Client: Which surface of the SPOR domain-containing protein from Psychroflexus does this antibody cover? The target sequence, possibly just one domain of the protein, is: MMLKKLFILSFLILFSTLSGWAQKLSAGELNTIDKLIAVKHDLESNNELKTTYKLQIFSGSLEEAEENQQKLESLQLELTSKIIYQTPNYKVWVGSFRNRIQADRAYQKIKSEYPNTLIIRPGK
The starting antibody, a heavy and a light variable domain, is: VH: EVKLVESGGGLVQPGGSLRLACATSGFTFSRFMMSWVRQPPGKALEWLGFILPEELDDTTEYSASVKGRFTISRDNSQSSLYLQMNTLRAEDSATYYCAREKSNLPENFAYWGQGTLVTVSA VL: DIVMTQSPSSLAVSAGEKVTMNCKSSQSLIDDDDGKIYLAWYQQKPGQSPKLLIYWASNRLSGVPDRFTGSGSGTDFALTISSVQAEDLAVYYCKQDLDLTTFGGGTKLEIK

Modelled complex:
Amino acid sequence: MMLKKLFILSFLILFSTLSGWAQKLSAGELNTIDKLIAVKHDLESNNELKTTYKLQIFSGSLEEAEENQQKLESLQLELTSKIIYQTPNYKVWVGSFRNRIQADRAYQKIKSEYPNTLIIRPGK
Amino acid sequence: EVKLVESGGGLVQPGGSLRLACATSGFTFSRFMMSWVRQPPGKALEWLGFILPEELDDTTEYSASVKGRFTISRDNSQSSLYLQMNTLRAEDSATYYCAREKSNLPENFAYWGQGTLVTVSA
Amino acid sequence: DIVMTQSPSSLAVSAGEKVTMNCKSSQSLIDDDDGKIYLAWYQQKPGQSPKLLIYWASNRLSGVPDRFTGSGSGTDFALTISSVQAEDLAVYYCKQDLDLTTFGGGTKLEIK
């Protein structure tokens, strides 16, 4: 919610300044410009990071999701997992991969135990 | 035996606030997804939102009709579910039910409380 | 949002008659991951909380009389009561759980 209001402020500030007479922005104005620029960069970076690849190894009941998560942990592959809910099912998502090749490599490690794994990119 | 009991209903003025509670027993409350459903007098059932089990950090989702005005929460140590209602309107007048959703979904909304009546009137 | 439409809004029949009521969804209720149909039927008798009758479109909850039959798939569903009894006086609701939860408007069944 707060992030949307910051876009409006950055637009107003970026258009207004020319450095004619050694014009000096107040400390508050410079602070605001710096904050708006940083928020804009963070929004752009966070959007790209949110579109990572994941392996969906299970969809079903909470109990079955927990069993599949425990099974994955027992393989000791240093892959993290998370149970999420998307109506009507609980799902197990594994890892967070920057590209498809990394996701494919991770799938190869678990393929024998989870042959029906889906490679997904949530938020795309 | 599974038991759900709603409380906290009553008469409230438009723009006011009210907090409903649902006391539960007979099951491991923290392991279950819970929902609130309302029914205006003589009208259809309307789902309001759910709250996920403790394992999923008590995450909530809401129907569009109440999002931003109503807040679902739970106290897992007291086996209790809550509905905080703010900015109440006349159309919020209804009997409010809590319902237990089952973790394996096929028996969703198999257990309901008896309901608590909310009347929003000047 | 998935819209649920029930018809008729009300009907009256004599005891022993067969009744069918309908429910339509604005999109398919078949889940792509598990292949199940996320449609349920509820009975609400006067002054009572709703009771689940049918889940996954056609599965009767334990204890529900076999005169109640759920049918349909995709977007078109029906609840049939093969021989209506006096205690079946109620409003019947369909409900989807594929994308959050939505109830239909209800069908009121009266016994002459």

Consultant: It covers a patch formed by one helix, neighbouring strands and the loops between them. The helix offers target Leu62 and the acidic Glu66. The strands offer Ile83, Ile84, Tyr85 and Tyr90, a largely greasy and aromatic area, with Asn89 and the basic Lys91 close by. Pro88 sits in a loop at the edge. In the starting model the heavy chain covers the helix and the aromatic area, while the light chain covers Pro88, Asn89 and Lys91. Residues are numbered sequentially along each chain, not by an antibody scheme, and H: and L: mark the heavy and light chains. Both the structures and the verdicts on binding come from computation, not from laboratory measurement.

Client: Round 1 makes two substitutions in the heavy chain of the starting design: H:E55R in CDR-H2 and H:N104G in CDR-H3. What happens?

Consultant: The modelled interface improves, and both substitutions are carried forward. H:Glu55 sits close to target Glu66, so two negative charges face each other. H:Arg55 instead forms a salt bridge with Glu66 and a hydrogen bond to Gln69. A likely reason for the gain is that a positive side chain suits this acidic stretch of helix. At position 104, both Asn and Gly make only slight contact with target Ser61, so the contacts point to position 55, although the round does not separate the two.

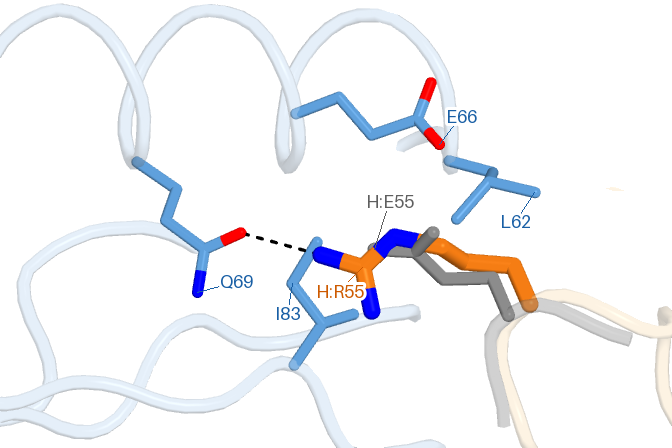
Close-up of H:E55R, with the old side chain in gray, the new one in orange and target residues Leu62, Glu66, Gln69 and Ile83 in blue. Each close-up shows one of several predicted models, with close polar atoms joined by dashes; the text follows the consensus of the predictions, so the two can differ.

Client: Round 2 returns to position 55 with H:R55F and adds L:L98M in CDR-L3. Does a ring serve better there than a charge?

Consultant: Not in this pairing: the modelled interface deteriorates, and H:Arg55 and L:Leu98 stay. H:Phe55 gives up the salt bridge with target Glu66 and the hydrogen bond to Gln69, and packs against Leu62, Ile83 and Tyr90 instead. Meanwhile H:Pro53 loses its contacts with Leu62 and Tyr90, and H:Leu56 loses Ile83. The new ring may simply replace greasy contacts that its neighbours already made, while nothing answers the charge on Glu66. L:Met98 still packs against Pro88, as L:Leu98 does, so its share of the result is unclear.

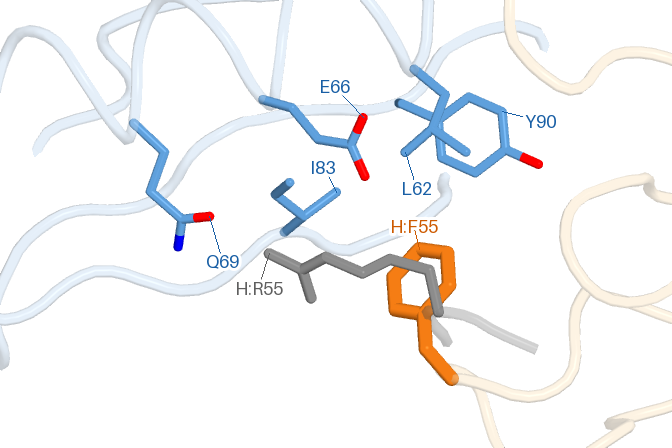
Close-up of H:R55F, with target residues Leu62, Glu66, Gln69, Ile83 and Tyr90 drawn.

Client: Round 3 trims two side chains: H:L52A in CDR-H2 and L:Y38P in CDR-L1. Can the best design so far spare them?

Consultant: The modelled interface deteriorates, so neither substitution is kept. H:Leu52 packs against target Tyr85, and H:Ala52 has no steady contact with the target. L:Tyr38 packs against Pro88 and hydrogen-bonds to Asn89; L:Pro38 keeps the first contact and loses the second. The shorter alanine probably leaves Tyr85 less well covered, but the loss at Asn89 could matter as much, and the round cannot divide the blame.

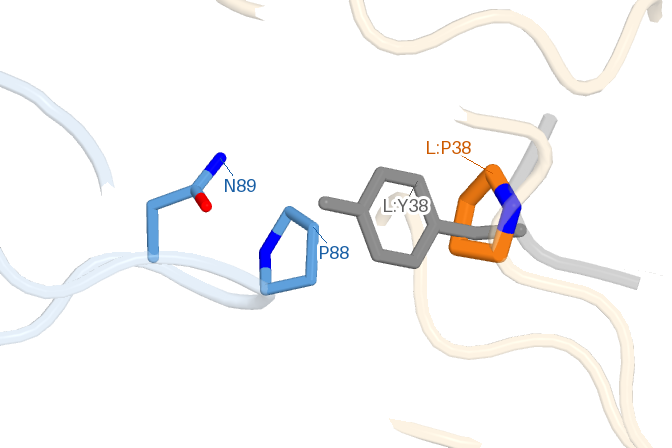
Close-up of L:Y38P, with target residues Pro88 and Asn89 drawn.

Client: Round 4 pairs H:F50W in CDR-H2 with H:G104N, which puts the starting residue back at 104. Where does that leave the prediction?

Consultant: The modelled interface neither improves nor deteriorates appreciably, and the best design so far keeps H:Phe50 and H:Gly104. H:Trp50 packs against target Tyr85 just as H:Phe50 does. H:Asn104 now packs against Gly60 and Ser61 and hydrogen-bonds to Asn89, contacts that H:Gly104 lacks. Why these extra contacts bring no predicted gain is not clear from the model. They do show that a longer contact list need not mean a better design.

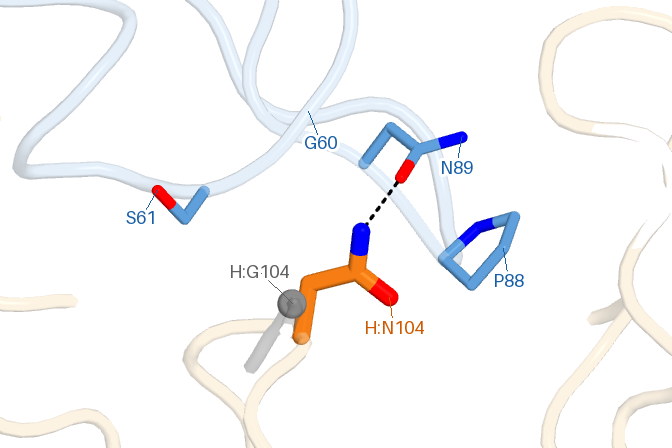
Close-up of H:G104N, with target residues Gly60, Ser61, Pro88 and Asn89 drawn.

Client: Round 5 lengthens two acidic side chains in the light chain, L:D34E in CDR-L1 and L:D99E in CDR-L3. Does the extra reach matter?

Consultant: Hardly: the modelled interface holds level, and both aspartates remain. L:Asp34 hydrogen-bonds to target Asn89, whereas L:Glu34 only grazes Asn89 and Ser59. At position 99, either acid makes slight contact with Thr87. Elsewhere, H:Arg55 packs more closely on Glu66 while L:Asp31 loses its contact with Pro88. Keeping the negative charge at both positions may be why so little changes.

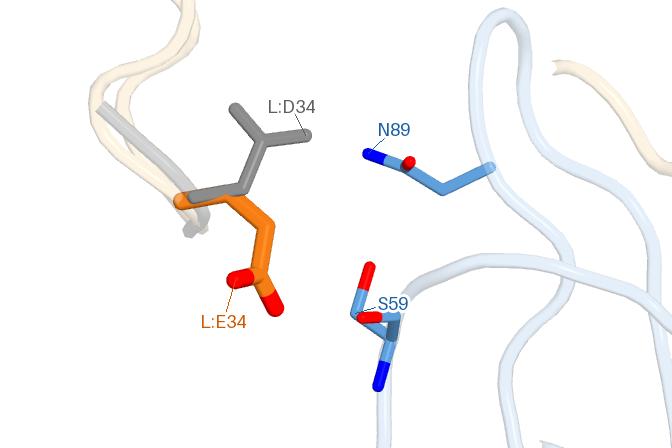
Close-up of L:D34E, with target residues Ser59 and Asn89 drawn.

Client: Round 6 makes a single substitution, L:D97H in CDR-L3. How does histidine fare there?

Consultant: The modelled interface improves, and L:His97 joins the best design so far. The direct contacts hardly explain it, since both L:Asp97 and L:His97 only skim target Thr87 and Pro88. The clearer changes lie elsewhere: H:Arg55 packs on Glu66, and H:Pro106 now packs against Tyr85 and Tyr90. Against that, L:Asp31 loses Pro88 and L:Asp33 loses its packing on Ser59. One possible reason is that a ring suits the neighbourhood of Pro88 better than a small acid does. As the only substitution in the round, it earns the credit, even if the mechanism stays uncertain.

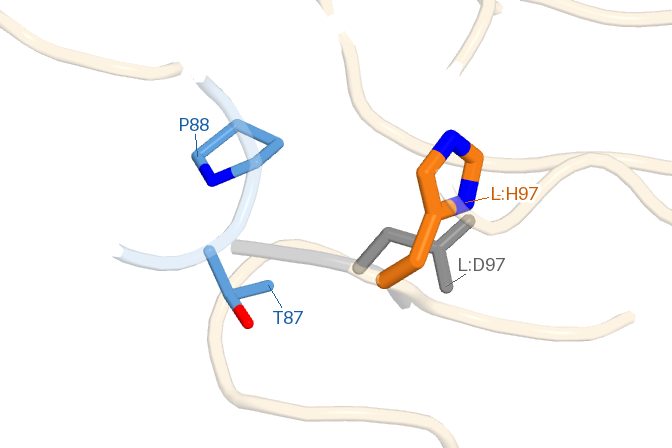
Close-up of L:D97H, with target residues Thr87 and Pro88 drawn.

Client: Round 7 also tests one substitution, H:L56Y in CDR-H2. Would tyrosine suit this aromatic area?

Consultant: The modelled interface deteriorates sharply, and H:Leu56 stays. That leucine packs against target Ile83, Ile84, Tyr85 and Tyr90, in the middle of the greasy area. With H:Tyr56 the model no longer settles on a reliable arrangement of the two proteins, so no new contacts can be read. Tyrosine is larger and carries a polar hydroxyl, and it probably does not fit the space that leucine fills.

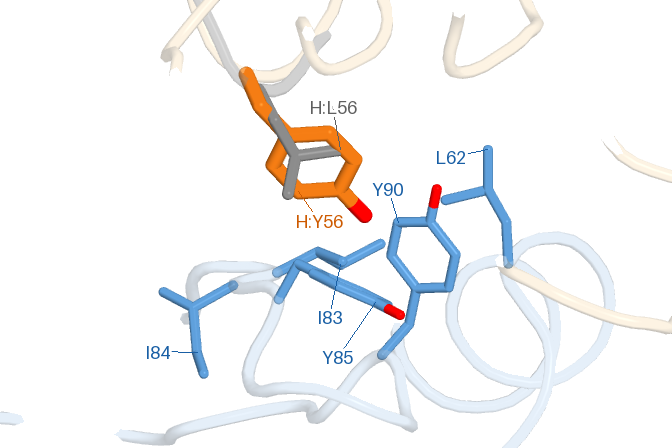
Close-up of H:L56Y, with the variant laid onto the earlier design's pose and target residues Leu62, Ile83, Ile84, Tyr85 and Tyr90 drawn.

Client: Round 8 places a branched, greasy side chain in CDR-H3 with H:G104I. What does the prediction say?

Consultant: The modelled interface deteriorates, so H:Gly104 is retained. H:Ile104 makes no more of target Ser61 than the slight contact glycine had. Its neighbours in CDR-H3 suffer: H:Pro106 loses Tyr85 and Tyr90, and H:Glu107 loses a hydrogen bond to Tyr85. The light chain gains some contacts, L:Asp31 with Pro88 and L:Asp33 with Ser59, but they do not make up the difference. A bulky, nonpolar side chain is probably a poor match for the polar surface at Ser61, where asparagine in round 4 did no evident harm.

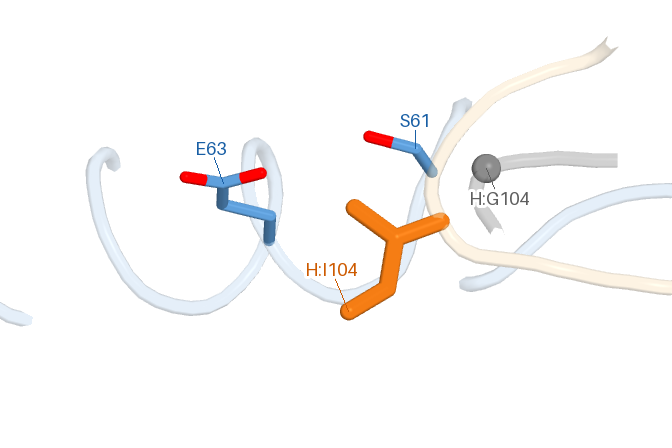
Close-up of H:G104I, with target residues Ser61 and Glu63 drawn.

Client: Round 9 combines L:D34S in CDR-L1 with L:L100T in CDR-L3. Are these small polar residues acceptable?

Consultant: Together they are not: the modelled interface deteriorates, and L:Asp34 and L:Leu100 stay. L:Asp34 hydrogen-bonds to target Asn89, and L:Ser34 has no steady contact at all. Position 100 makes slight contact with Thr87 before and after. H:Glu107 also loses its packing on Thr87. The shorter, uncharged serine may fail to replace what aspartate does at Asn89, though L:L100T has not been ruled out as a contributor.

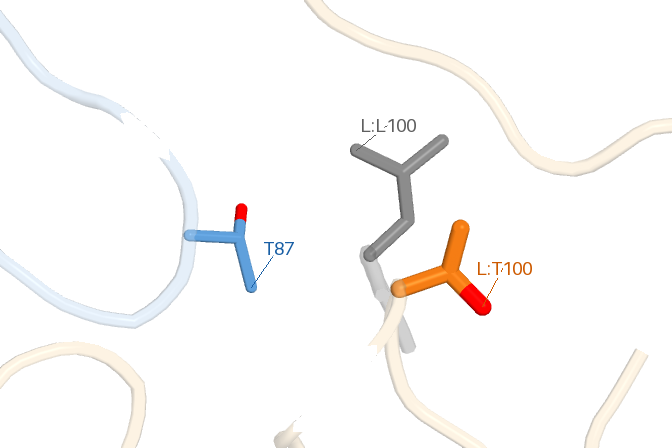
Close-up of L:L100T, with target residue Thr87 drawn.

Client: Round 10 brings back H:L56Y, now with H:P106G in CDR-H3. Could a smaller neighbour make room for the tyrosine?

Consultant: The prediction gives no sign of it. The modelled interface deteriorates greatly, and both original residues stay. H:Leu56 spans target Ile83, Ile84, Tyr85 and Tyr90, and H:Pro106 packs against the same two tyrosines. Once both are replaced, the complex cannot be placed with any certainty, so neither new residue has contacts worth interpreting. Since H:L56Y alone does comparable damage in round 7, the effect of H:P106G cannot be judged here.

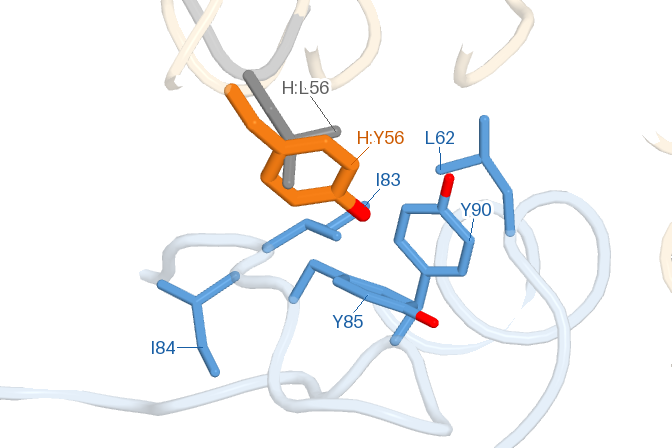
Close-up of H:L56Y, with the variant laid onto the earlier design's pose and target residues Leu62, Ile83, Ile84, Tyr85 and Tyr90 drawn.

Client: Round 11 tries H:E107Q in CDR-H3 together with L:L100I in CDR-L3. What do these two modest changes do?

Consultant: The modelled interface improves, and both are carried forward. H:Glu107 hydrogen-bonds to and packs against target Tyr85 and Thr87; H:Gln107 keeps only the hydrogen bond to Tyr85. L:Ile100 gives up a slight contact with Thr87. In return, L:Tyr38 hydrogen-bonds to Asn89 and L:His97 now packs firmly against Pro88. Glutamine is close to glutamate in size and stays polar without the charge, which may suit this uncharged area better. Still, the two substitutions arrive together, so the gain belongs to the pair.

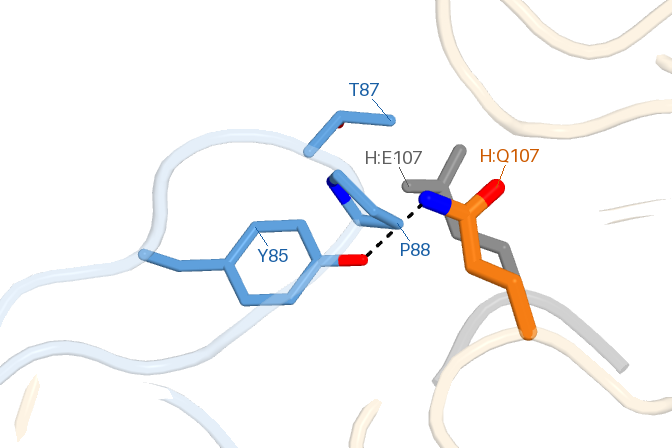
Close-up of H:E107Q, with target residues Tyr85, Thr87 and Pro88 drawn.

Client: Round 12 looks at position 106 by itself, with H:P106L. Is any greasy residue good enough there?

Consultant: Leucine is not, by this prediction: the modelled interface deteriorates severely, and H:Pro106 stays. The proline packs against target Tyr85 and Tyr90. With leucine, the modelling gives no dependable pose, so its contacts remain unknown. Proline is compact and rigid, and a longer, more flexible side chain may disturb the fit against the two tyrosines.

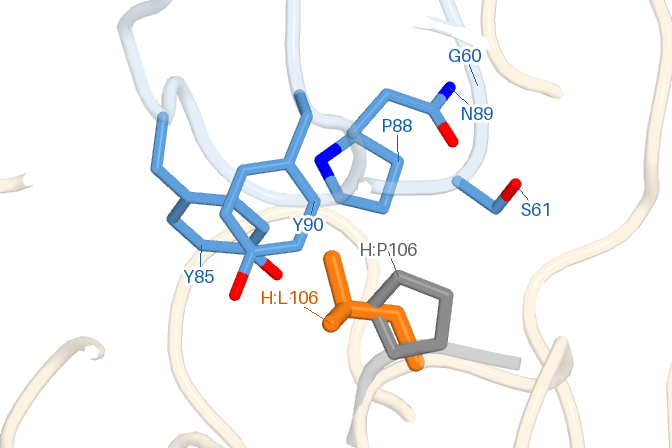
Close-up of H:P106L, with the variant laid onto the earlier design's pose and target residues Gly60, Ser61, Tyr85, Pro88, Asn89 and Tyr90 drawn.

Client: Round 13 goes back to position 56 with a small residue, H:L56S. How does that compare?

Consultant: The modelled interface deteriorates, though less drastically than with tyrosine, and H:Leu56 stays. Leucine packs against target Ile84, Tyr85 and Tyr90 in the best design so far. H:Ser56 merely touches Ile83, and although H:Arg55 picks up a contact with Ile83, the prediction does not recover. Serine is probably too small and too polar to cover this greasy area.

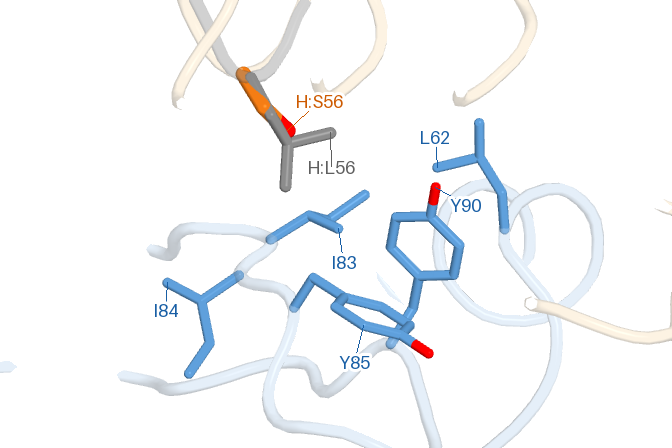
Close-up of H:L56S, with target residues Leu62, Ile83, Ile84, Tyr85 and Tyr90 drawn.

Client: Round 14 removes a charge from each chain, with H:R31F in CDR-H1 and L:D33S in CDR-L1. Does the interface need them?

Consultant: It appears to need at least one of them, because the modelled interface deteriorates and both substitutions are dropped. H:Arg31 forms a salt bridge with target Glu66, while H:Phe31 only brushes Leu62. L:Asp33 forms a salt bridge with Lys91, and L:Ser33 finds no lasting contact. Losing two matched pairs of opposite charges is the likely reason, but the round cannot say which pair matters more.

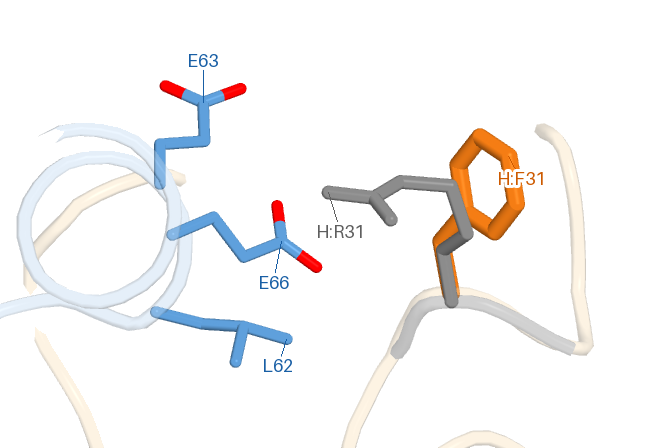
Close-up of H:R31F, with target residues Leu62, Glu63 and Glu66 drawn.

Client: Round 15 joins H:E101M in CDR-H3 to L:L98I in CDR-L3. What is the outcome?

Consultant: The modelled interface deteriorates by a wide margin, and H:Glu101 and L:Leu98 stay. H:Glu101 has only a marginal contact with target Tyr90, and L:Leu98 packs against Pro88. The variant's binding arrangement cannot be predicted reliably, so there are no new contacts to compare. The old ones do not account for so large a drop, and neither substitution can be singled out.

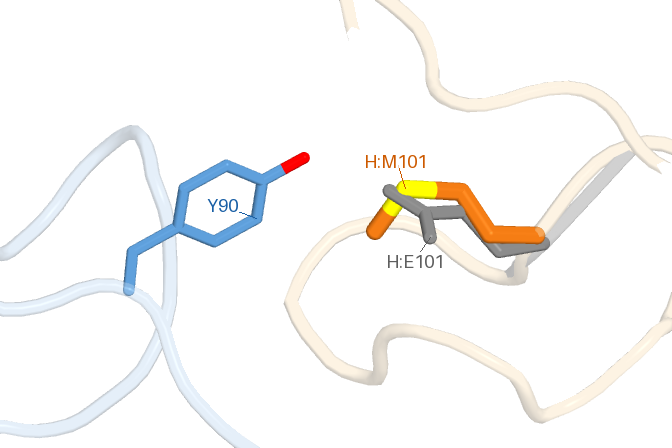
Close-up of H:E101M, with the variant laid onto the earlier design's pose and target residue Tyr90 drawn.

Client: Round 16 offers H:Q107Y in CDR-H3 and L:Y38L in CDR-L1. Does moving the aromatic ring from one chain to the other work?

Consultant: Far from it: the modelled interface deteriorates heavily, and H:Gln107 and L:Tyr38 stay. H:Tyr107 trades the hydrogen bond to target Tyr85 for one to Thr87 and packs against Pro88. L:Leu38 still packs on Pro88 but loses the hydrogen bond to Asn89. Around Tyr85 the damage spreads, as H:Met33 and H:Pro106 both lose contact with it, and H:Pro106 also loses Tyr90. A new hydrogen bond from L:Asp33 to Ser59 does not compensate. The bulk of tyrosine at 107 may be what displaces these neighbours, but the two substitutions are not separated.

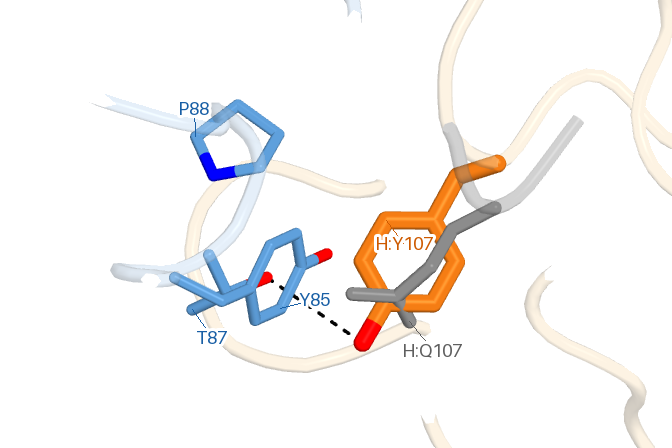
Close-up of H:Q107Y, with target residues Tyr85, Thr87 and Pro88 drawn.

Client: Round 17 changes two light-chain aspartates, with L:D31S in CDR-L1 and L:D99Y in CDR-L3. What follows?

Consultant: The modelled interface stays about where it was, and the aspartates are kept. L:Asp31 makes only slight contact with target Pro88 and Asn89, and L:Ser31 makes no steady contact. L:Tyr99 touches Thr87 as lightly as L:Asp99 does. With so little contact at stake, a small effect is unsurprising.

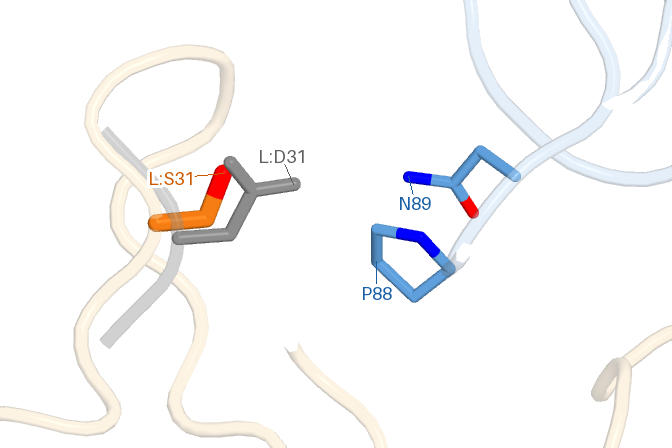
Close-up of L:D31S, with target residues Pro88 and Asn89 drawn.

Client: Which design stands as the best overall, and how far has it come?

Consultant: It is the design from round 11, which carries H:E55R, H:N104G, H:E107Q, L:D97H and L:L100I. Its modelled interface is predicted to be far better than that of the starting antibody, and its pose is predicted with confidence. Whether it binds in reality is unknown. Its sequence is: VH: EVKLVESGGGLVQPGGSLRLACATSGFTFSRFMMSWVRQPPGKALEWLGFILPERLDDTTEYSASVKGRFTISRDNSQSSLYLQMNTLRAEDSATYYCAREKSGLPQNFAYWGQGTLVTVSA VL: DIVMTQSPSSLAVSAGEKVTMNCKSSQSLIDDDDGKIYLAWYQQKPGQSPKLLIYWASNRLSGVPDRFTGSGSGTDFALTISSVQAEDLAVYYCKQHLDITTFGGGTKLEIK

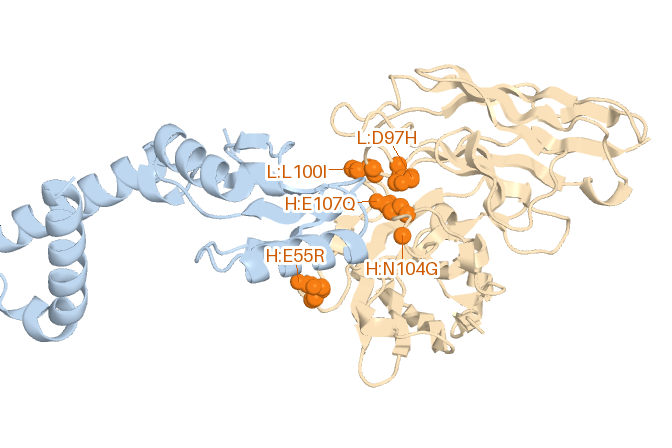
The whole final complex, with the target in pale blue, the binder in pale orange and the side chains that differ from the start shown as orange spheres.

Client: What, then, does this target want from a binder?

Consultant: The predictions favor positive charge facing target Glu66, supplied by H:Arg31 and H:Arg55, and negative charge facing Lys91, supplied by L:Asp33. Avoid an acid at H:55, and be wary of phenylalanine at H:31 or H:55, though each was tested alongside another change.

Around Tyr85 and Tyr90 they favor close-fitting, nonpolar side chains. H:Leu56 is the clearest case, since tyrosine and serine each do harm alone. H:Pro106 should not become leucine. H:Leu52 looks useful, with alanine tested only in a pair, while H:50 seems to accept either phenylalanine or tryptophan. H:107 favors a polar, uncharged residue of modest size, such as glutamine, with tyrosine a doubtful choice.

Near Pro88 and Asn89, L:Tyr38 offers both packing and a hydrogen bond, and both rounds that replace it do worse. L:His97 is favored over aspartate, L:Leu98 is best left alone, and an acid at L:34 looks safer than serine. H:104 takes glycine or asparagine but not isoleucine. L:31 and L:99 sit at the margin, where changes matter little.